Designing a nanobody against a bacterial Ty3 transposon peptidase domain

Target sequence: MAVIEQKIRLEGSLGEREVTALFDSGASVSCIRPDVVEEIAEAARLRKPFRISTADEKTFTEVYERVALDFYISEYRFATEFYLVPGLAEEVTIGATTMQQWRFKLDFEREEVIIDPRVTRMRI

Starting nanobody: EVQLVESGGGQVETGGSLRLSCQASGSTSEIKYMAWFRQRPGKEREFVATIFVKEGPTTYGSSVKGRFTISRDNAKSTVYLQMNSLKPEDTAVYYCYAYQVGRSSWGQGTQVTVSS

Modelled complex:
């Protein structure tokens, strides 16, 4: 499992908060611990909750909410949807889908997330 | 509305043990999980442990795994944190937390001091 920790700044409609994010290529989706969302945004309730499995696939938790947030690494702005995962130990996990969208690369020797600034200039 | 009251904090020597309690009252039927957080001097509040009210995994912060155990008594709406092998860096205000869909509740905190 390939993971790197990086400080990021989350920003939503109600406020912002600096957190430590785990960039985890083994995680499919991006997740956030529910307490972290307090004071930065109101989450959207899912009409039907999902079950998600832990990494060992032996236990499940239910997800009832999700939230779209901006997140900043240094000066660069990104955005993704996070599922609020009850009982998540880490504050934020950035999953594979988000890393592919923004073309993040992981440099394990430097313990860094590598950003290409050109991807932050979106076209329609 | 949910009210959370922590108790069991105090002073203990390195290597000692304490047991914290958190009693929930009010609209407790909608709580999905409860957790302990702590805030060490000069630090941000950090995750310690979580337990689901029904089925679900227990989870621990890496600095306390193997030394702390979270448990619950649903009949009394009470969650416990058994803290063993305490270290000076465990000195903090410990907060109880309850998650309901769309809202959260926090207790007032209880001080734990581990002397060297």
């Amino acid at each position: 499992m390939a993971v790197i920790e990086q400080k990021i700044r989350l920003e939503g409609s109600l406020g912002e908060r600096e957190v430590t994010a785990l960039f985890d290529s083994g995680a499919s989706v991006s997740c956030i611990r529910p307490d972290v969302v307090e004071e930065i945004a109101e989450a959207a309730r899912l009409r039907k909750p999902f079950r998600i499995s832990t990494a060992d696939e032996k236990t499940f938790t239910e997800v009832y909410e999700r939230v779209a947030l901006d997140f900043y690494i240094s000066e660069y702005r990104f955005a993704t949807e996070f599922y609020l995962v009850p009982g998540l130990a880490e504050e934020v996990t950035i999953g594979a889908t988000t890393m592919q969208q923004w073309r993040f690369k992981l440099d394990f020797e430097r313990e860094e997330v590598i950003i290409d600034p050109r991807v932050t200039r979106m076209r329609i | 509305e949910v009210q959370l009251v922590e108790s069991g904090g105090g002073q203990v020597e390195t290597g000692g043990s304490l047991r914290l309690s958190c009693q929930a009252s009010g609209s407790t039927s909608e709580i999905k999980y409860m957790a302990w957080f702590r805030q060490r001097p000069g630090k941000e509040r950090e995750f310690v442990a979580t337990i689901f009210v029904k089925e679900g995994p227990t989870t621990y912060g890496s600095s306390v795994k193997g030394r702390f155990t979270i448990s619950r008594d649903n009949a009394k709406s009470t969650v416990y944190l058994q803290m063993n092998s305490l270290k000076p860096e465990d000195t903090a205000v410990y907060y109880c937390y309850a998650y309901q869909v769309g809202r959260s509740s926090w207790g007032q905190g209880t001080q734990v001091t581990v002397s060297s």

The target is a bacterial protein containing a peptidase A2B Ty3 transposon peptidase domain. The site includes its helical P34 and D35, strand residue E65, and loop residues R33, E38, R45, Y64, P86, G87 and A89. Numbering runs sequentially along each chain, without an antibody scheme. All structures and outcomes here are computed, and real binding may differ.

The nanobody starts with CDR1 beside the target's P34, Y64 and P86, CDR2 along P86 and G87, and CDR3 reaching the acidic D35, E38 and E65. Its framework residues F37, F47 and W106 also make contact. Each candidate is compared with the parent sequence, the best design up to that point.

1. What follows from P57->L/Y97->W/Y99->T/S104->A, spread over the nanobody's CDR2 and CDR3? The candidate is predicted to bind far more weakly, and has no reliable placement on the target. In the parent sequence, Y97 lies against the target's D35, Y99 covers P34 and hydrogen-bonds to E65, and S104 bonds to E38. Threonine lacks tyrosine's reach and alanine has no hydroxyl, so both bonds are probably lost, though the four changes cannot be separated.

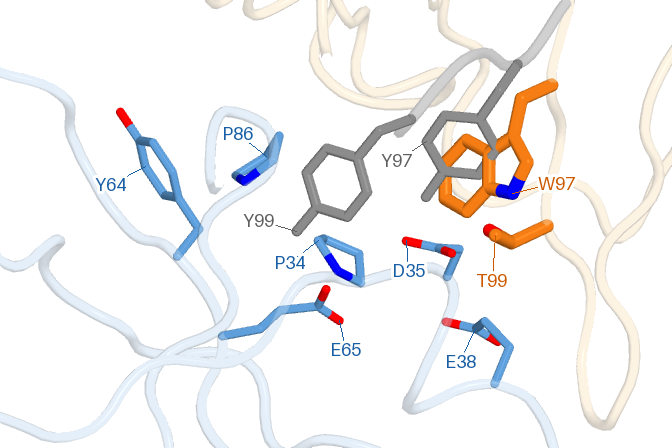
Y97->W and Y99->T near the target's P34, D35, E38 and E65, with old side chains gray, new ones orange and target residues blue. Only one of the repeated predictions is pictured each time, with dashes for its possible hydrogen bonds; the text goes by what most predictions agree on, which may be fewer bonds.

2. How does the nanobody fare with Y99->R/G102->D in CDR3? A large loss is predicted, with no dependable binding arrangement. Both original residues hydrogen-bond to the target's E65, G102 through its backbone. Arginine could in principle pair with that glutamate, but it gives up the ring against the target's P34, while aspartate brings a like charge close to E65.

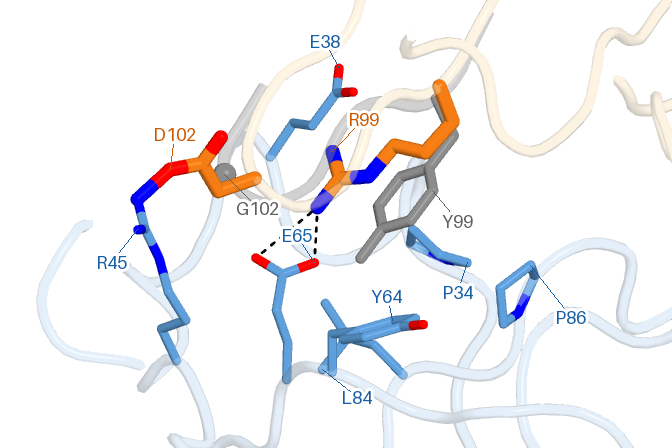
Y99->R and G102->D with the target's P34, R45 and E65.

3. What is the effect of K32->I/F52->L, in CDR1 and CDR2? The candidate is predicted to bind more tightly. The nanobody's K32 meets only the target's Y64, whereas I32 reaches P86 too, and L52 keeps the contact that F52 makes with P86. Branched hydrocarbon side chains plausibly suit these two rings, although the changes share the credit. Both carry forward into the new parent sequence.

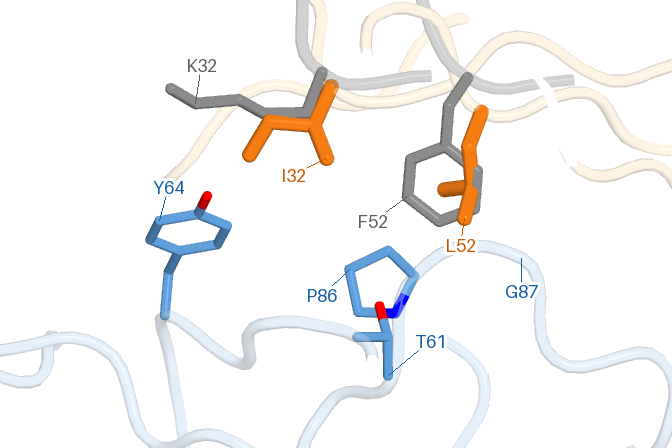
F52->L and K32->I beside the target's Y64, P86 and G87.

4. Does E30->D/V101->I make a difference? The pair is predicted to be tolerated, with no clear gain, so the parent sequence stays. Neither acid at nanobody position 30 keeps in contact with the target. Isoleucine at 101 meets the same target residues as valine, R45, Y64 and E65, which suggests room for an extra carbon.

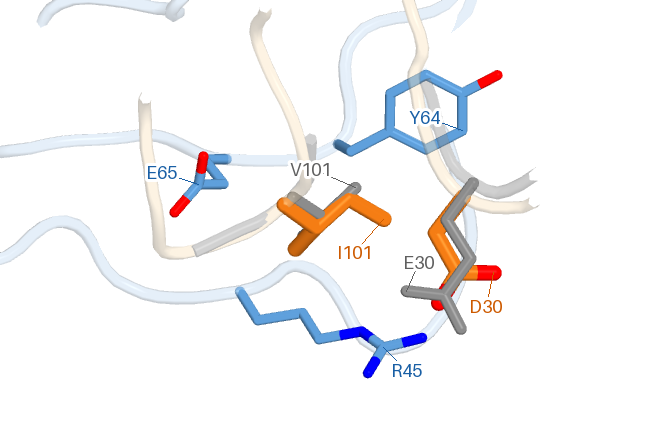
V101->I and E30->D, shown with the target's R45, Y64 and E65.

5. What happens with I32->K/Y33->F/Q100->E/V101->I? The combination is predicted to be very damaging. On the nanobody, K32 gives up the contact with the target's P86, and F33 keeps P34 and P86 but loses G87. E100 only grazes the target's E65, as glutamine does, yet may repel it. I101 has already proved tolerable in the predictions, so suspicion falls on the other three, though the modest contact differences hardly explain so large a loss.

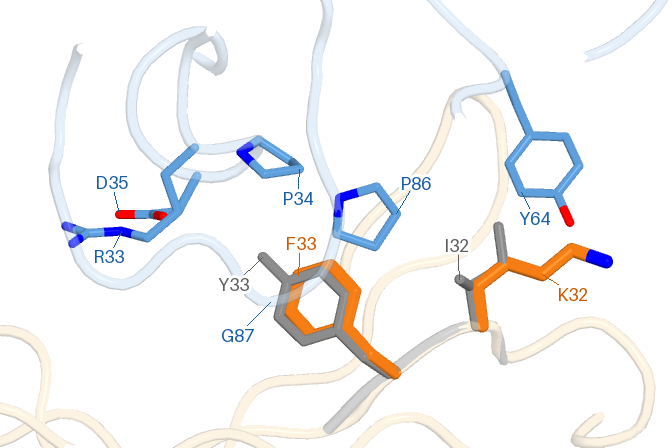
Y33->F and I32->K around the target's P34, Y64, P86 and G87.

6. Where does T50->Y/Y97->F lead, adding one aromatic hydroxyl and removing another? It leads to a large predicted loss. The nanobody's Y97 hydrogen-bonds to the backbone of the target's D35 in the current parent sequence, and F97 retains only the packing. Y50 still meets the target's G87, but its bulk may displace its neighbors: Y33 loses G87 and L52 loses P86. The nanobody's W106 also shifts its packing from D35 to E38.

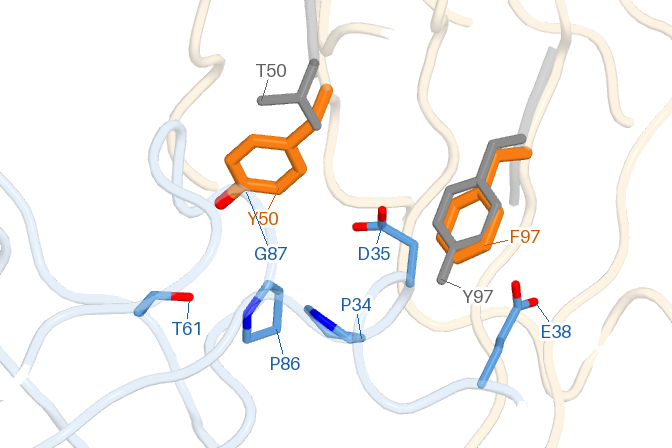
Y97->F and T50->Y with the target's D35, E38, P86 and G87.

7. How does I32->N/G102->Y compare with the parent sequence? Predicted binding is much weaker, and the candidate finds no convincing position. Asparagine puts a polar group where the nanobody's I32 rests against the target's Y64 and P86. Tyrosine adds a large ring where G102 brings its backbone up to the target's E65, an approach that may depend on glycine's small size or flexibility.

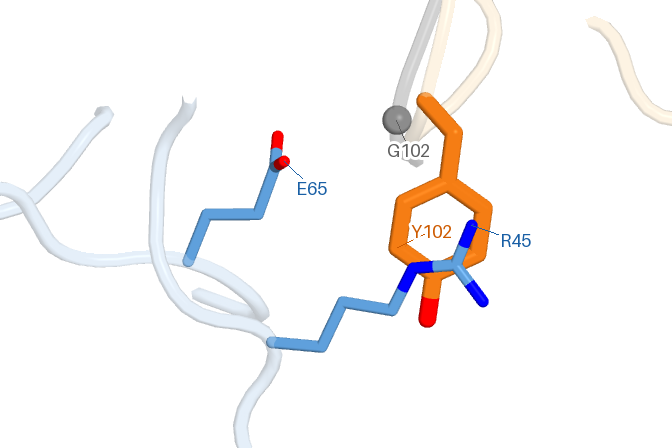
G102->Y next to the target's R45 and E65.

8. What comes of Y33->F/T59->I/Y99->I/G102->Y, which touches all three CDRs? A severe loss is predicted, and the complex cannot be modelled with confidence. Isoleucine at nanobody position 99 cannot make tyrosine's hydrogen bond to the target's E65, and replacing G102 endangers the other bond to that residue. The nanobody's T59 only brushes the target's G87 and A89, so the CDR3 changes are likelier causes, with F33 a possible contributor.

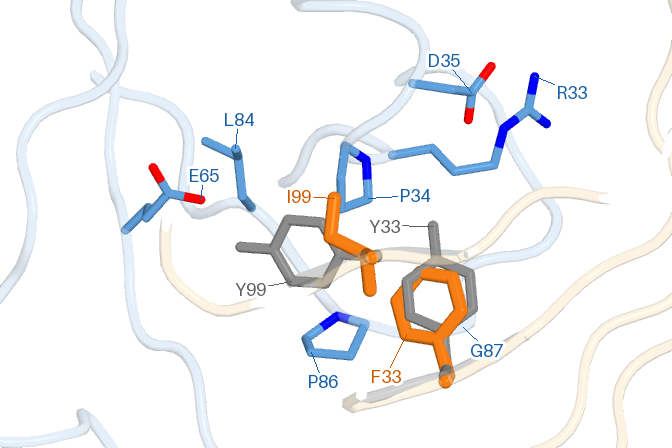
Y33->F and Y99->I laid onto the parent's pose, near the target's P34, E65, P86 and G87.

9. What does I32->K/Q100->A do? The candidate is predicted to bind more weakly. Lysine again meets the target's Y64 without reaching P86, and A100 loses glutamine's marginal touch on E65. The nanobody's Y99 picks up P86, but G102 loses its backbone bond to E65. The result fits a preference for isoleucine at 32, although alanine may also disturb CDR3.

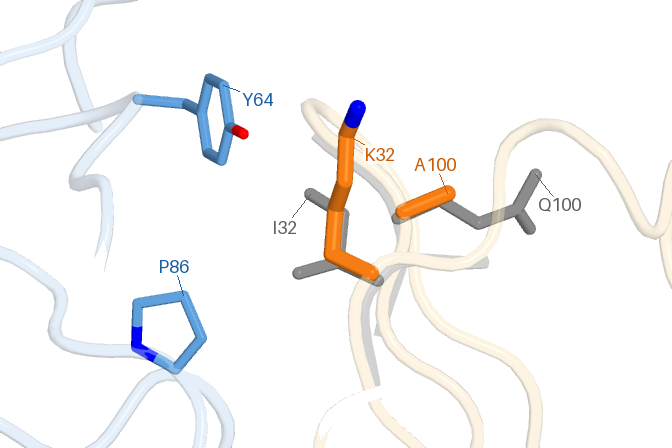
I32->K and Q100->A, shown with the target's Y64 and P86.

10. How is Y33->E/L52->Y, in CDR1 and CDR2, expected to perform? It is predicted to be highly damaging, despite several new hydrogen bonds. The nanobody's E33 and T59 bond to the backbone of the target's G87, and Y52 bonds to T61 and the backbone of P86. However, position 33 no longer covers the target's P34. Burying a carboxylate beside a proline may cost more than the bonds return, but the contacts alone do not explain the loss.

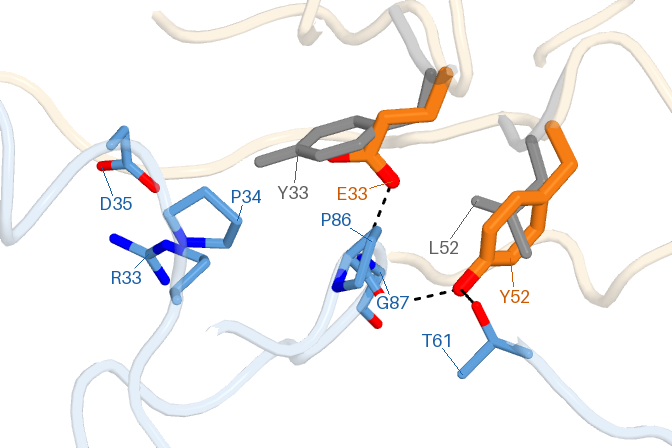
Y33->E and L52->Y among the target's P34, T61, P86 and G87.

11. What results when two nanobody tyrosines are replaced, in Y33->L/Y99->S? Binding is predicted to be far weaker, with no trustworthy pose. In the parent sequence both rings lie against the target's P34. Leucine preserves some nonpolar bulk at 33, but serine is probably too short either to cover P34 or to carry its hydroxyl to the target's E65.

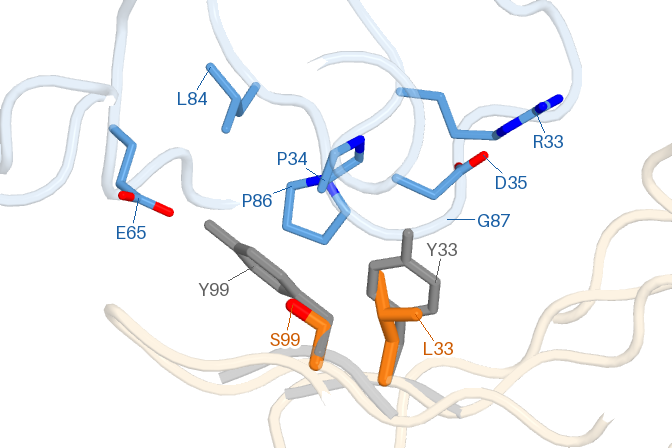
Y99->S and Y33->L laid onto the parent's pose, with the target's P34, E65 and P86.

12. What is the outcome of T50->V/L52->Y/Y97->F/G102->I? The predicted loss is large, and the nanobody's placement becomes uncertain. Its positions 50 and 52 normally adjoin the target's G87 and P86, where valine is a similar size to threonine but tyrosine adds bulk. F97 cannot hydrogen-bond to the target's D35 backbone, and I102 may crowd the approach to E65. No one change can be singled out.

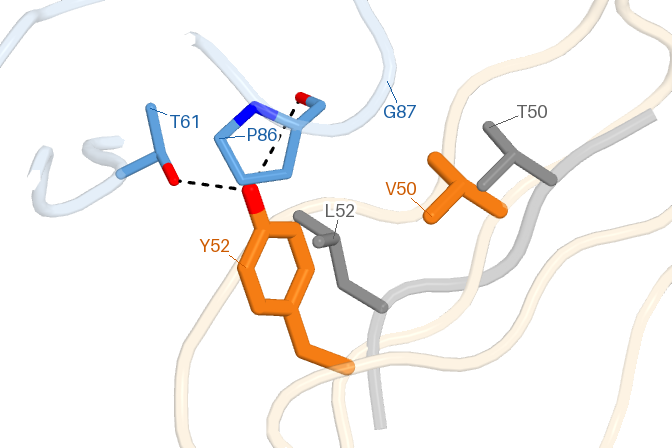
L52->Y and T50->V beside the target's T61, P86 and G87.

13. How does the candidate with Y33->M/T59->S/Q100->M/V101->I fare? It is predicted to bind more tightly. The nanobody's M33 keeps the target's P34 and P86 while releasing G87, and S59 forms a hydrogen bond to the G87 backbone. M100 remains marginal, and I101 meets the target's R45 and Y64 but no longer E65. Elsewhere, Y97 gains a bond to the target's E38 and Y99 reaches P86, while W106 leaves D35. Flexible methionine may let the surrounding residues settle more closely, but the gain belongs to the set. All four changes enter the parent sequence.

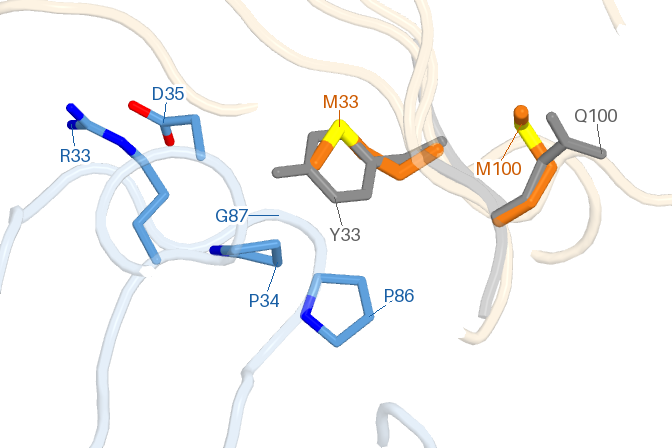
Y33->M and Q100->M, shown with the target's P34, P86 and G87.

14. What about E30->D/K54->G/P57->T/S59->T? Predicted binding is essentially unchanged, and the parent sequence is kept. Nanobody positions 30 and 54 have no lasting target contact, and T57 only skims the target's T59. The nanobody's own T59 preserves the bond to the G87 backbone and adds contact with A89, while M33 slips off the target's P34. Either small hydroxyl side chain seems to serve at 59.

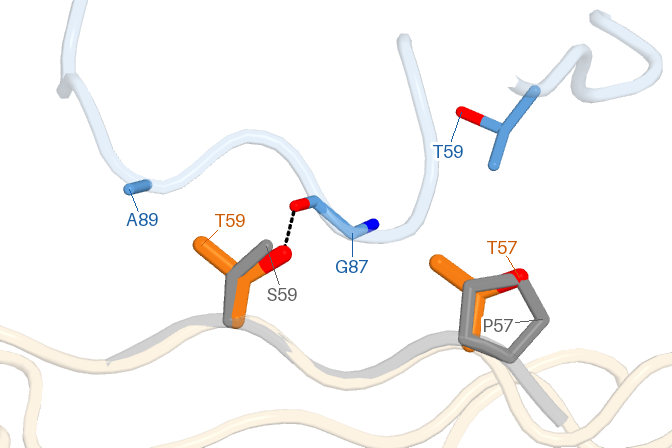
S59->T and P57->T near the target's T59, G87 and A89.

15. What does L52->K/S104->T bring? It brings a predicted loss. The nanobody's K52 trades leucine's packing against the target's P86 and G87 for a hydrogen bond to T61. T104 keeps the bond to the target's E38 and presses against that residue, while Y97 loses its own bond there. Less nonpolar contact, crowding at E38, or both could be responsible.

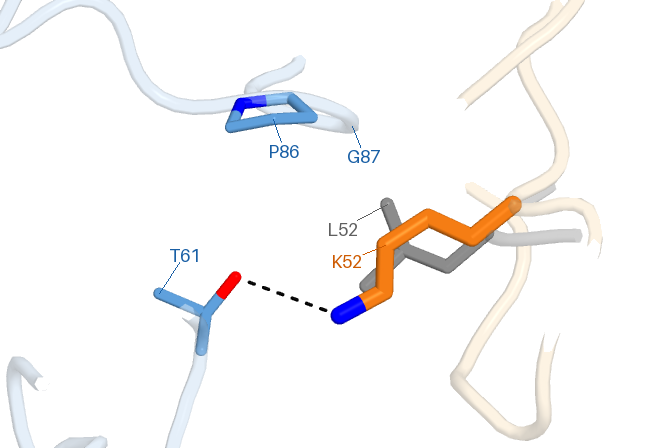
L52->K with the target's T61, P86 and G87.

16. What happens under I32->S/Y99->P, in CDR1 and CDR3? The changes are predicted to be severely damaging, leaving no well-defined complex. The nanobody's I32 and Y99 both touch the target's P86, and also Y64 and P34 respectively. Two small replacements would uncover much of that surface. Proline also cannot supply the hydrogen bond to the target's E65 and may bend the loop.

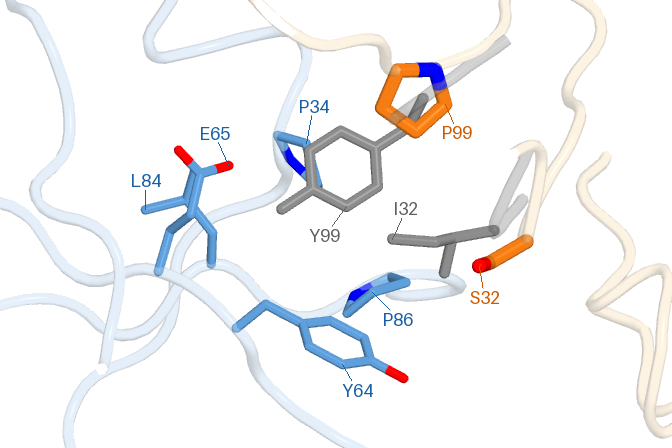
Y99->P and I32->S laid onto the parent's pose, near the target's P34, Y64, E65 and P86.

17. How do the polar CDR3 changes Y99->N/S104->E turn out? The candidate is predicted to bind much more weakly and has no credible pose. Asparagine can donate hydrogen bonds, but lacks the length and flat face with which Y99 spans the target's P34, P86 and E65. Glutamate at 104 replaces a donor to the target's E38 with a charge that probably repels it.

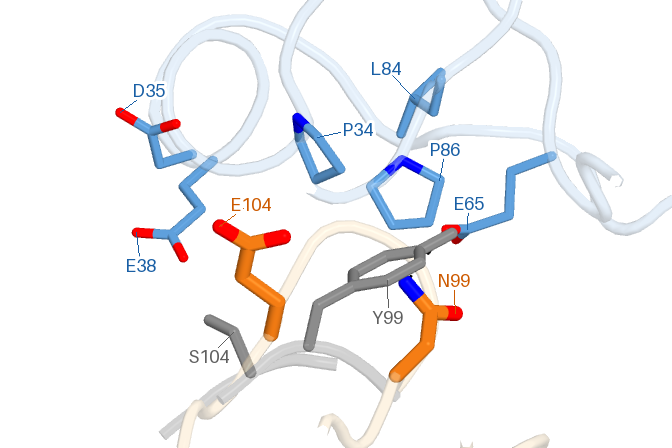
Y99->N and S104->E with the target's P34, E38, E65 and P86.

18. What is the effect of introducing opposite charges with G102->R/S104->D? A large loss is predicted, again without a reliable placement. The nanobody's G102 bonds to the target's E65 through its backbone, and even a complementary charge may not make up for adding a side chain there, especially with the target's R45 nearby. D104 would meanwhile set one acid against another, the target's E38.

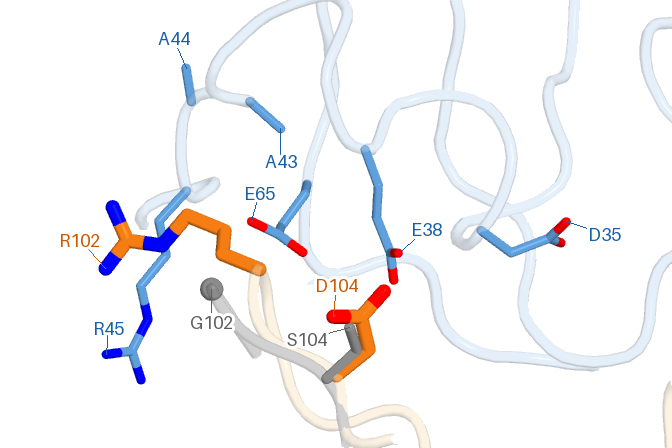
G102->R and S104->D laid onto the parent's pose, near the target's E38, R45 and E65.

19. Where does L52->Y/S104->N leave the design? It is predicted to bind more weakly. The nanobody's Y52 keeps the target's P86 and bonds to T61, but loses G87. N104 bonds to the target's E38 and lies against it, while Y97 loses that partner. Although W106 regains D35, I32 loses P86 and M33 loses P34. The larger side chains may ease the nanobody away from both prolines.

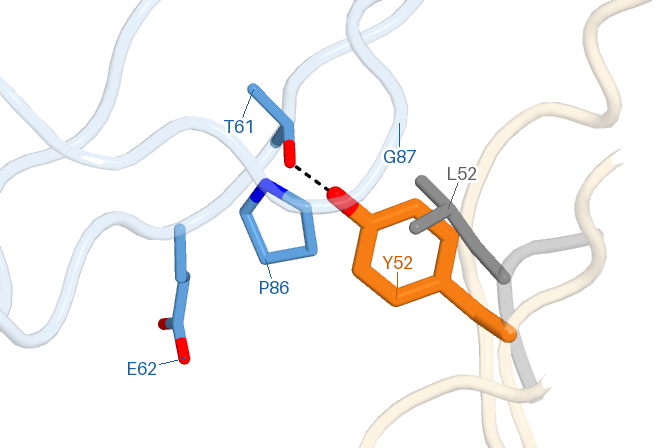
L52->Y beside the target's T61, P86 and G87.

The best design is candidate 13, carrying K32->I/Y33->M/F52->L/T59->S/Q100->M/V101->I relative to the start. It is predicted to bind far more tightly than the starting nanobody, with a confidently modelled interface.

Final nanobody: EVQLVESGGGQVETGGSLRLSCQASGSTSEIIMMAWFRQRPGKEREFVATILVKEGPTSYGSSVKGRFTISRDNAKSTVYLQMNSLKPEDTAVYYCYAYMIGRSSWGQGTQVTVSS

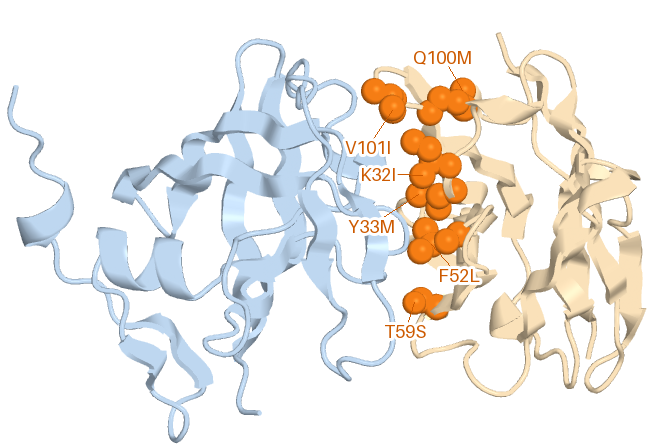
The final complex, with the target pale blue, the nanobody pale orange and side chains that differ from the start as orange spheres.

Over the target's P34, Y64 and P86, the predictions favor nonpolar side chains of moderate size: I32, M33 and L52 on the nanobody, with valine or isoleucine at 101. Along the target's G87 they favor small residues, T50 and either serine or threonine at 59. Framework residues F37 and F47, never varied, cover the target's R33, D35 and A89.

At the target's acidic residues, the predictions favor neutral hydrogen-bond donors. The nanobody's Y97 serves D35 and E38, S104 and W106 serve E38, and Y99 and the G102 backbone serve E65. Every candidate that replaces Y99 or G102 loses its reliable pose, although each carries other changes too. With the same caveat, the predictions argue against charged or polar replacements at 32, 33 and 52, a bulky ring at 50, and any replacement of Y97 or S104. Extra hydrogen bonds to the target's T61 bring no predicted gain in any candidate that makes them.